# Mutating a minibinder against the transposase RayT

Target, the REP element-mobilizing transposase RayT from Bacteroidota: MANTYHQIYIQTIFAVKYRDAVIEKKWSAELFGVIGNLINETNCKTIIVNGVEDHVHCFIGLKPIVSVSDLMQTVKAKSSKYINDHSLIPKRFEWQDGFGVFSYSQSQVDKVYKYIQNQEEHHKKQTFREE

Starting design, an 87-residue minibinder: DEEEEYMDALFEFFSLLDRVVGMEASEESIRILEEALSLADEPAAYLRRAIRDADSEEEYADAKQQLTSILRFRRKTAAKLARFRSQ

Structure prediction before any mutation:
Amino acid sequence: MANTYHQIYIQTIFAVKYRDAVIEKKWSAELFGVIGNLINETNCKTIIVNGVEDHVHCFIGLKPIVSVSDLMQTVKAKSSKYINDHSLIPKRFEWQDGFGVFSYSQSQVDKVYKYIQNQEEHHKKQTFREE
Amino acid sequence: DEEEEYMDALFEFFSLLDRVVGMEASEESIRILEEALSLADEPAAYLRRAIRDADSEEEYADAKQQLTSILRFRRKTAAKLARFRSQ
Repeated sequence: MANTYHQIYIQTIFAVKYRDAVIEKKWSAELFGVIGNLINETNCKTIIVNGVEDHVHCFIGLKPIVSVSDLMQTVKAKSSKYINDHSLIPKRFEWQDGFGVFSYSQSQVDKVYKYIQNQEEHHKKQTFREE
Repeated sequence: DEEEEYMDALFEFFSLLDRVVGMEASEESIRILEEALSLADEPAAYLRRAIRDADSEEEYADAKQQLTSILRFRRKTAAKLARFRSQ
């Protein structure tokens, strides 16, 4: 008989301090990769990391014994250090304190994944500056 | 169903917040923020029902944490709207 255990799927969201739009496309994929690796190092499963210029979405298969608060504290601390050590922006980078969290069932995983994957489509609407 | 409506409203709320990233104060950005603020009410109501109906401490804590998250984003949206209106 196969053993079944609880699988936890969470989306976390955290933003740049002051909501400054400083995460540039030319290096954002590098940052999202760093964040994904930090999550994987805790034996949680990174499903997707994506974002826009002022915030990041992570979708995570969380191990039941891992505190999401501790995980986010570590991810934010080490990723801000990475940005600053590599001078990815010309001034000191900080994340805003805190994070948002939403949890999902396995049946919802595909919808959440597609939403996070397709964030760029939300910005491709016909521009409000069109004549 | 209720769950689908919750997710659609939640995702549209964040989609609108993504649209205003980097926008200056304008009639358009104010309208987007007003719509986003209105959209946050349905996810919050859904989560309040989930808290009321929780059958375990784990379910209660999960729903409460999610409600805290949406209310934090709502508060920040309202603050940005106020800033834009004062310009």

The site combined a strand surface on the target, including Ile13, His55 and Gly100 to Tyr104, with a helical face running from Gln108 to His123. The binder's first helix lay across both, while its third followed the strand around target Phe102. All structures and outcomes here were computed, not measured, and real binding could differ.

Each step mutated the baseline, the best binder design up to that point.

Step 1. Mutating phenylalanine 11 to tryptophan, arginine 19 to leucine and valine 21 to alanine greatly reduced predicted binding. Binder Phe11 had rested against target Lys111, Val112 and Tyr115, and Val21 against target Asp54, while Arg19 had no steady partner. The variant could not be placed reliably. Tryptophan may have been too bulky, but its effect was not isolated.

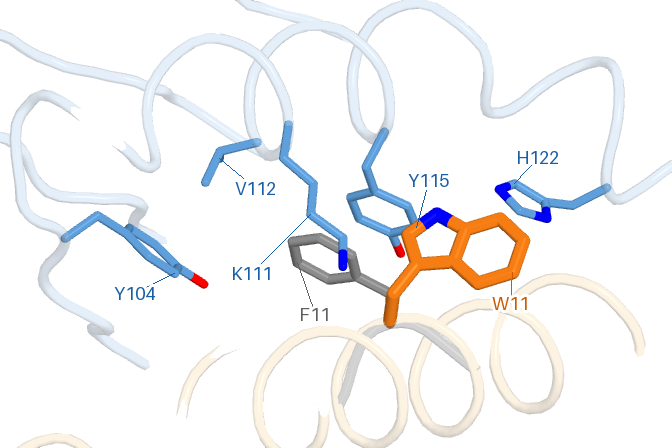
Phe11 to Trp, overlaid on the baseline pose near target Lys111, Val112 and Tyr115, with the old side chain gray, the new one orange and target residues blue. Dashes in these pictures mark polar contacts in a single prediction; the discussion ignores those that don't recur across predictions.

Step 2. Serine 15 to lysine left predicted binding essentially unchanged. The serine on the first helix had only grazed target Tyr115 and His122. The longer lysine leaned on His122 without evident benefit, and was not kept.

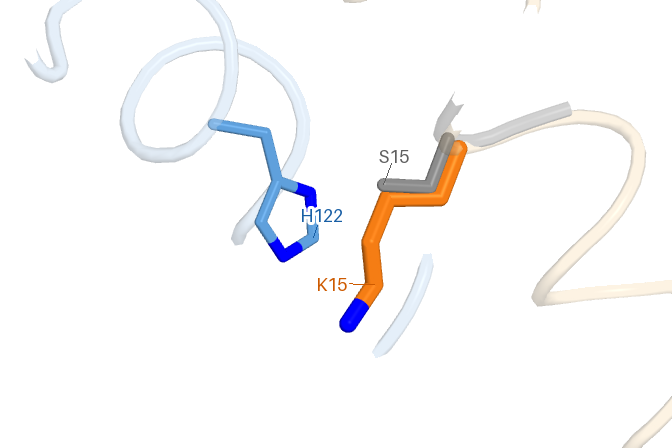
Ser15 to Lys beside target His122.

Step 3. Glutamate 4 to glutamine, aspartate 18 to tryptophan and serine 69 to threonine gave a far poorer predicted binder. All three original residues had made polar contacts: Glu4 a salt bridge with target Lys111, Asp18 a hydrogen bond to target His55, and Ser69 one to the backbone of target Val101. No dependable complex emerged, so the cause stayed unresolved.

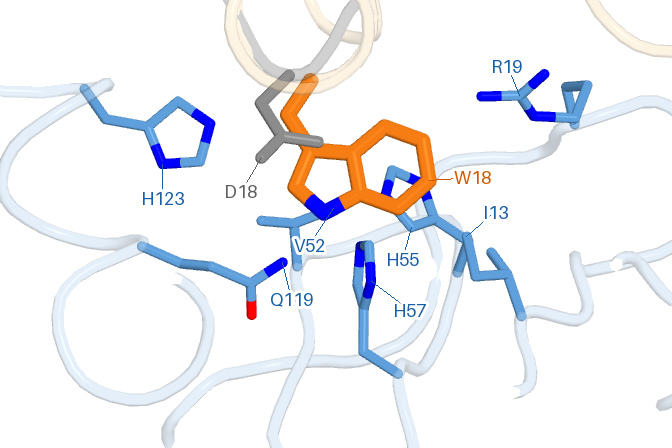
Asp18 to Trp, overlaid on the baseline pose near target Val52, His55 and His123.

Step 4. With serine 15 to lysine, leucine 37 to valine and glutamine 65 to methionine, predicted binding improved. Binder Lys15 lay against target Tyr115 and His122, and Val37, in the second helix, stayed out of the interface. Met65 took over glutamine's contact with target Val101, plausibly a better match for that nonpolar side chain. Since Lys15 alone had been neutral, the gain probably needed at least one of the other mutations. This became the baseline.

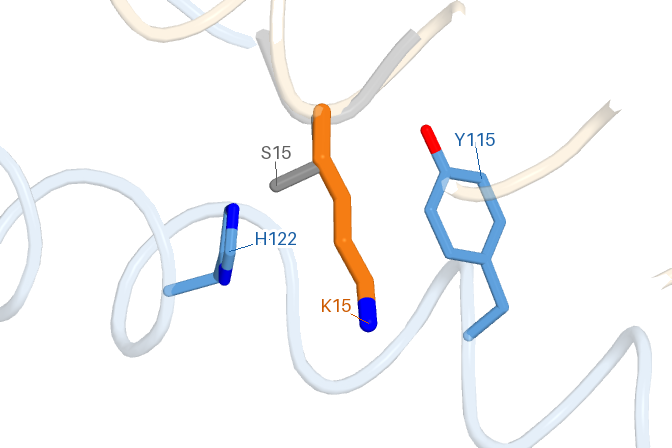
Ser15 to Lys with target Tyr115 and His122.

Step 5. Phenylalanine 14 to tyrosine sharply reduced predicted binding. Binder Phe14 had sat against target His57 and Phe102, and adding just a hydroxyl left no credible pose. The spot probably offered too little room, or no hydrogen-bond partner, for a buried polar group.

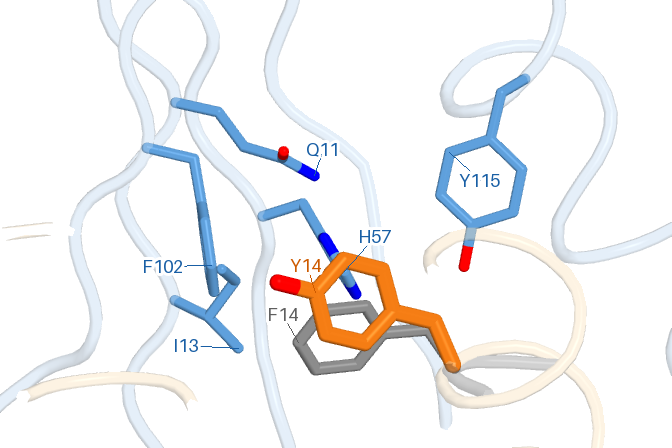
Phe14 to Tyr, overlaid on the baseline pose near target Ile13, His57 and Phe102.

Step 6. Arginine 72 to leucine made a poorer predicted binder. The arginine on the third helix had brushed the target loop from Asp97 to Phe99, whereas leucine found no lasting contact. Binder Phe14 also lost its packing on target His57, and Lys76 its packing on target Gln96. A long, positive side chain may suit this loop's acidic residue and backbone carbonyls.

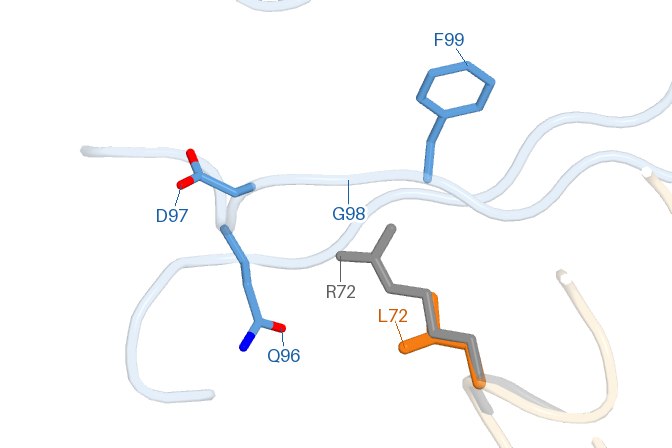
Arg72 to Leu beside target Gln96 to Phe99.

Step 7. After methionine 7 to phenylalanine, arginine 19 to histidine and valine 21 to lysine, predicted binding was greatly reduced. Binder Met7 had nestled among target Tyr104, Gln108 and Lys111, and Val21 against target Glu53 and Asp54; Arg19 was peripheral. The variant's placement was too uncertain to show which change mattered.

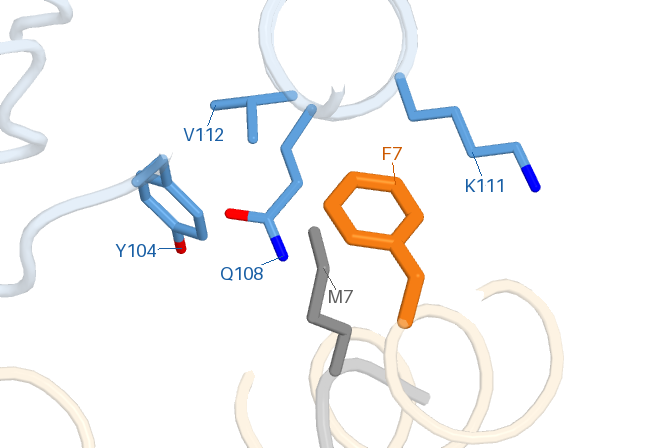
Met7 to Phe among target Tyr104, Gln108, Lys111 and Val112.

Step 8. Phenylalanine 11 to methionine reduced predicted binding. Methionine preserved the packing on target Lys111, Val112 and Tyr115 and also reached Tyr104, while binder Phe14 and Asp18 gained contact with target Tyr115. These contacts did not explain the decline.

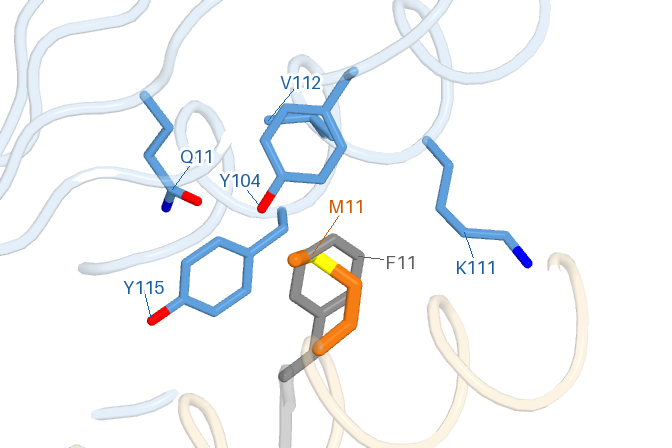
Phe11 to Met among target Tyr104, Lys111, Val112 and Tyr115.

Step 9. A much poorer predicted binder came from leucine 10 to methionine, lysine 15 to tyrosine and arginine 19 to threonine. Binder Leu10 had covered target Phe102, Lys15 had lain along target Tyr115 and His122, and Arg19 had skimmed target His123 and Gln126. Without a trustworthy pose, the three effects could not be separated.

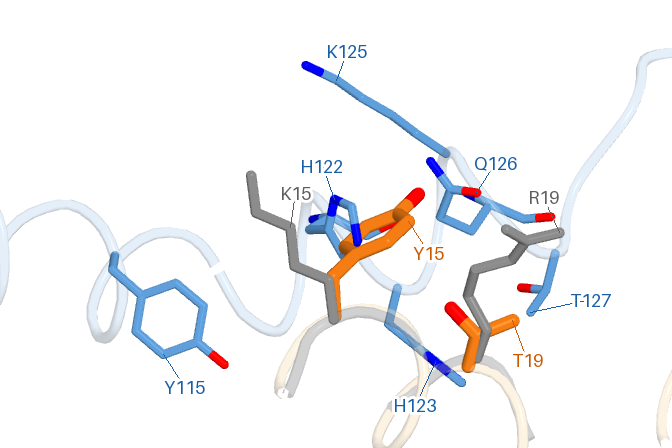
Lys15 to Tyr and Arg19 to Thr, overlaid on the baseline pose near target Tyr115, His122, His123 and Gln126.

Step 10. Valine 21 to alanine, glutamine 66 to serine and phenylalanine 73 to leucine improved predicted binding. Binder Ala21 met target Val52 instead of Glu53 and Asp54. Ser66 gave up glutamine's hydrogen bond to the target Ser103 side chain but kept the one to its backbone. Leu73 rested on target Phe102, where phenylalanine had touched Ile13. All three side chains were smaller, perhaps letting the binder settle more snugly, and they were carried forward together.

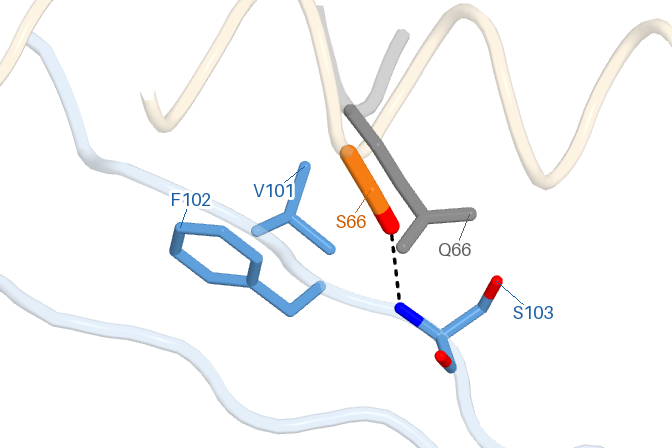
Gln66 to Ser beside target Val101, Phe102 and Ser103.

Step 11. Aspartate 18 to histidine, serine 69 to tyrosine and isoleucine 70 to tyrosine greatly reduced predicted binding. Binder Asp18 had bonded to target His55, while Ser69 and Ile70 had fitted against the strand at target Phe102. No convincing arrangement was found, possibly because the rings crowded these close contacts.

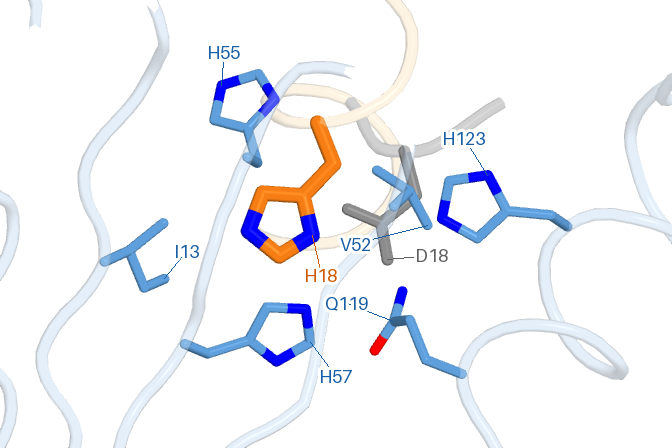
Asp18 to His near target Val52, His55 and His57.

Step 12. Phenylalanine 11 to leucine, aspartate 18 to methionine and arginine 72 to glutamate produced a far poorer predicted binder. The pose shifted. Binder Leu11 kept target Tyr115 but lost Val112, and Met18 exchanged the bond to target His55 for packing on Ala15. Glu72 lost arginine's bond to the target Asp97 backbone and may have been repelled by that acidic residue.

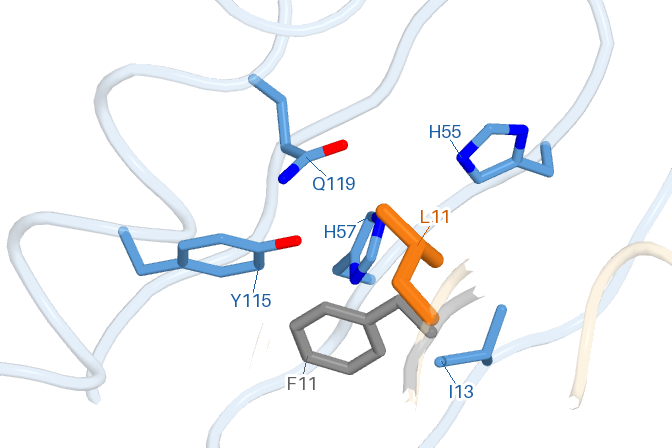
Phe11 to Leu near target Ile13, His57 and Tyr115, with the old binder overlaid on the new pose.

Step 13. Predicted binding was much reduced by glutamate 12 to lysine, aspartate 18 to glutamate and serine 69 to asparagine. Binder position 12 stayed clear of the target, and Asn69 kept serine's contacts. The longer Glu18 hydrogen-bonded to target Gln119 and His123 instead of His55, and binder Arg72 lost its bond to the target Asp97 backbone. These modest rearrangements did not clearly account for so large a drop.

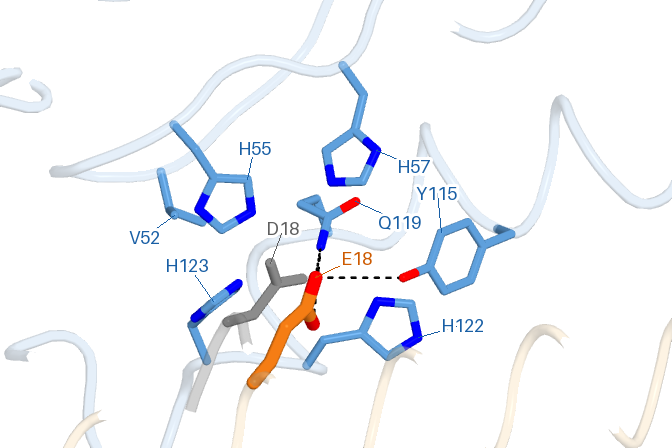
Asp18 to Glu among target His55, Gln119 and His123.

Step 14. Phenylalanine 11 to methionine, tried on the current baseline, gave a better predicted binder. Methionine retained target Val112 and Tyr115 and added Lys111. Binder Lys15 gained contact with target His122, and Asp18 with target Tyr115 and His123. The same mutation had hurt in step 8, so its value apparently depended on the step 10 changes. It joined the baseline.

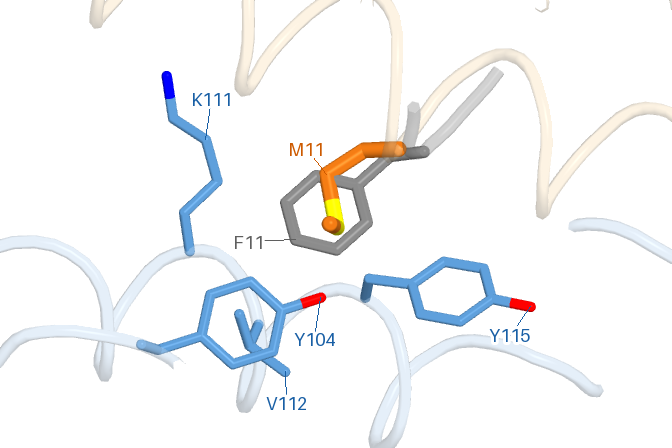
Phe11 to Met with target Tyr104, Lys111, Val112 and Tyr115.

Step 15. Methionine 7 to phenylalanine, leucine 10 to glutamate and aspartate 62 to tyrosine greatly reduced predicted binding. Binder Phe7 extended to target Val112, and Tyr62 traded a hydrogen bond to target Ser103 for broader packing. Glu10, however, lost leucine's contact with target Phe102, and binder Glu3 and Asp8 lost their polar links to target Gln108 and Lys111. Putting a charge in a nonpolar patch was one plausible cost.

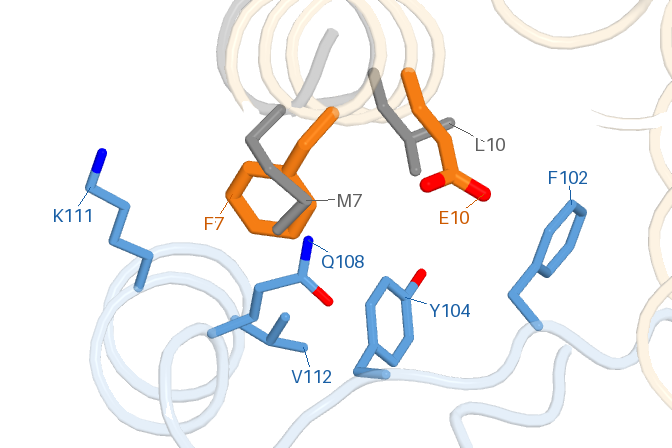
Met7 to Phe and Leu10 to Glu near target Phe102, Tyr104, Gln108 and Lys111.

Step 16. Aspartate 8 to phenylalanine yielded a poorer predicted binder. The aspartate's salt bridge with target Lys111 gave way to a glancing contact with target Tyr115. Binder Glu4 paired with Lys111 instead but apparently did not compensate, and binder Met11 lost its packing on that lysine.

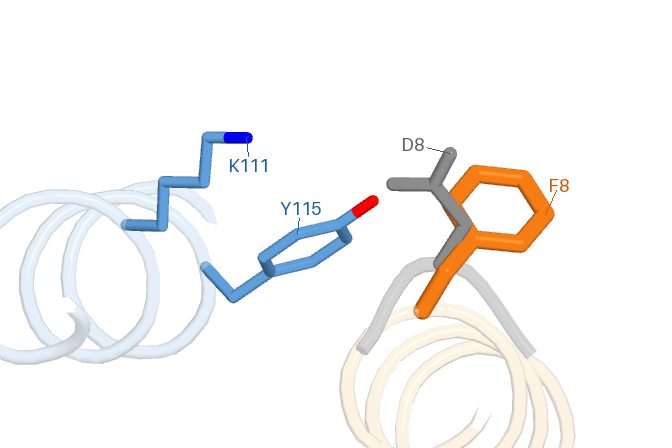
Asp8 to Phe beside target Lys111 and Tyr115.

The best design came from step 14 and carried Met11, Lys15, Ala21, Val37, Met65, Ser66 and Leu73. It was a far better predicted binder than the starting design, with a confidently modelled interface.

Final design: DEEEEYMDALMEFFKLLDRVAGMEASEESIRILEEAVSLADEPAAYLRRAIRDADSEEEYADAKMSLTSILRLRRKTAAKLARFRSQ

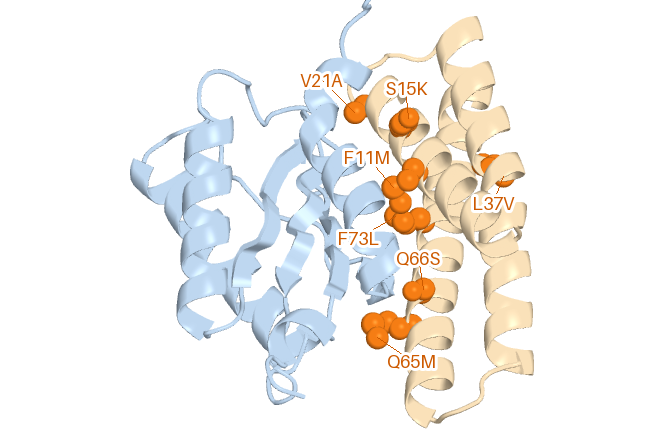
The final complex, with the target pale blue, the binder pale orange and side chains that differ from the start as orange spheres.

The predictions favored nonpolar cover for target Phe102, supplied by binder Leu10, Phe14, Ile70 and Leu73, with binder Met7 and Met11 against target Tyr104, Lys111, Val112 and Tyr115. Methionine was preferred at 11 only once positions 21, 66 and 73 had been made smaller. Along the target strand, the best design used serines at 66 and 69 to bond to the backbone, and Met65 to cover target Val101.

Around this core, the predictions favored binder Asp8 facing target Lys111, Asp18 facing target His55, and Arg72 reaching the target Asp97 loop. Single mutations argued against a hydroxyl on Phe14, an aromatic ring at 8 and leucine at 72. Less certainly, because other mutations accompanied them, the results discouraged replacing Asp18, enlarging Ser69, or placing phenylalanine at 7 or a charge at 10.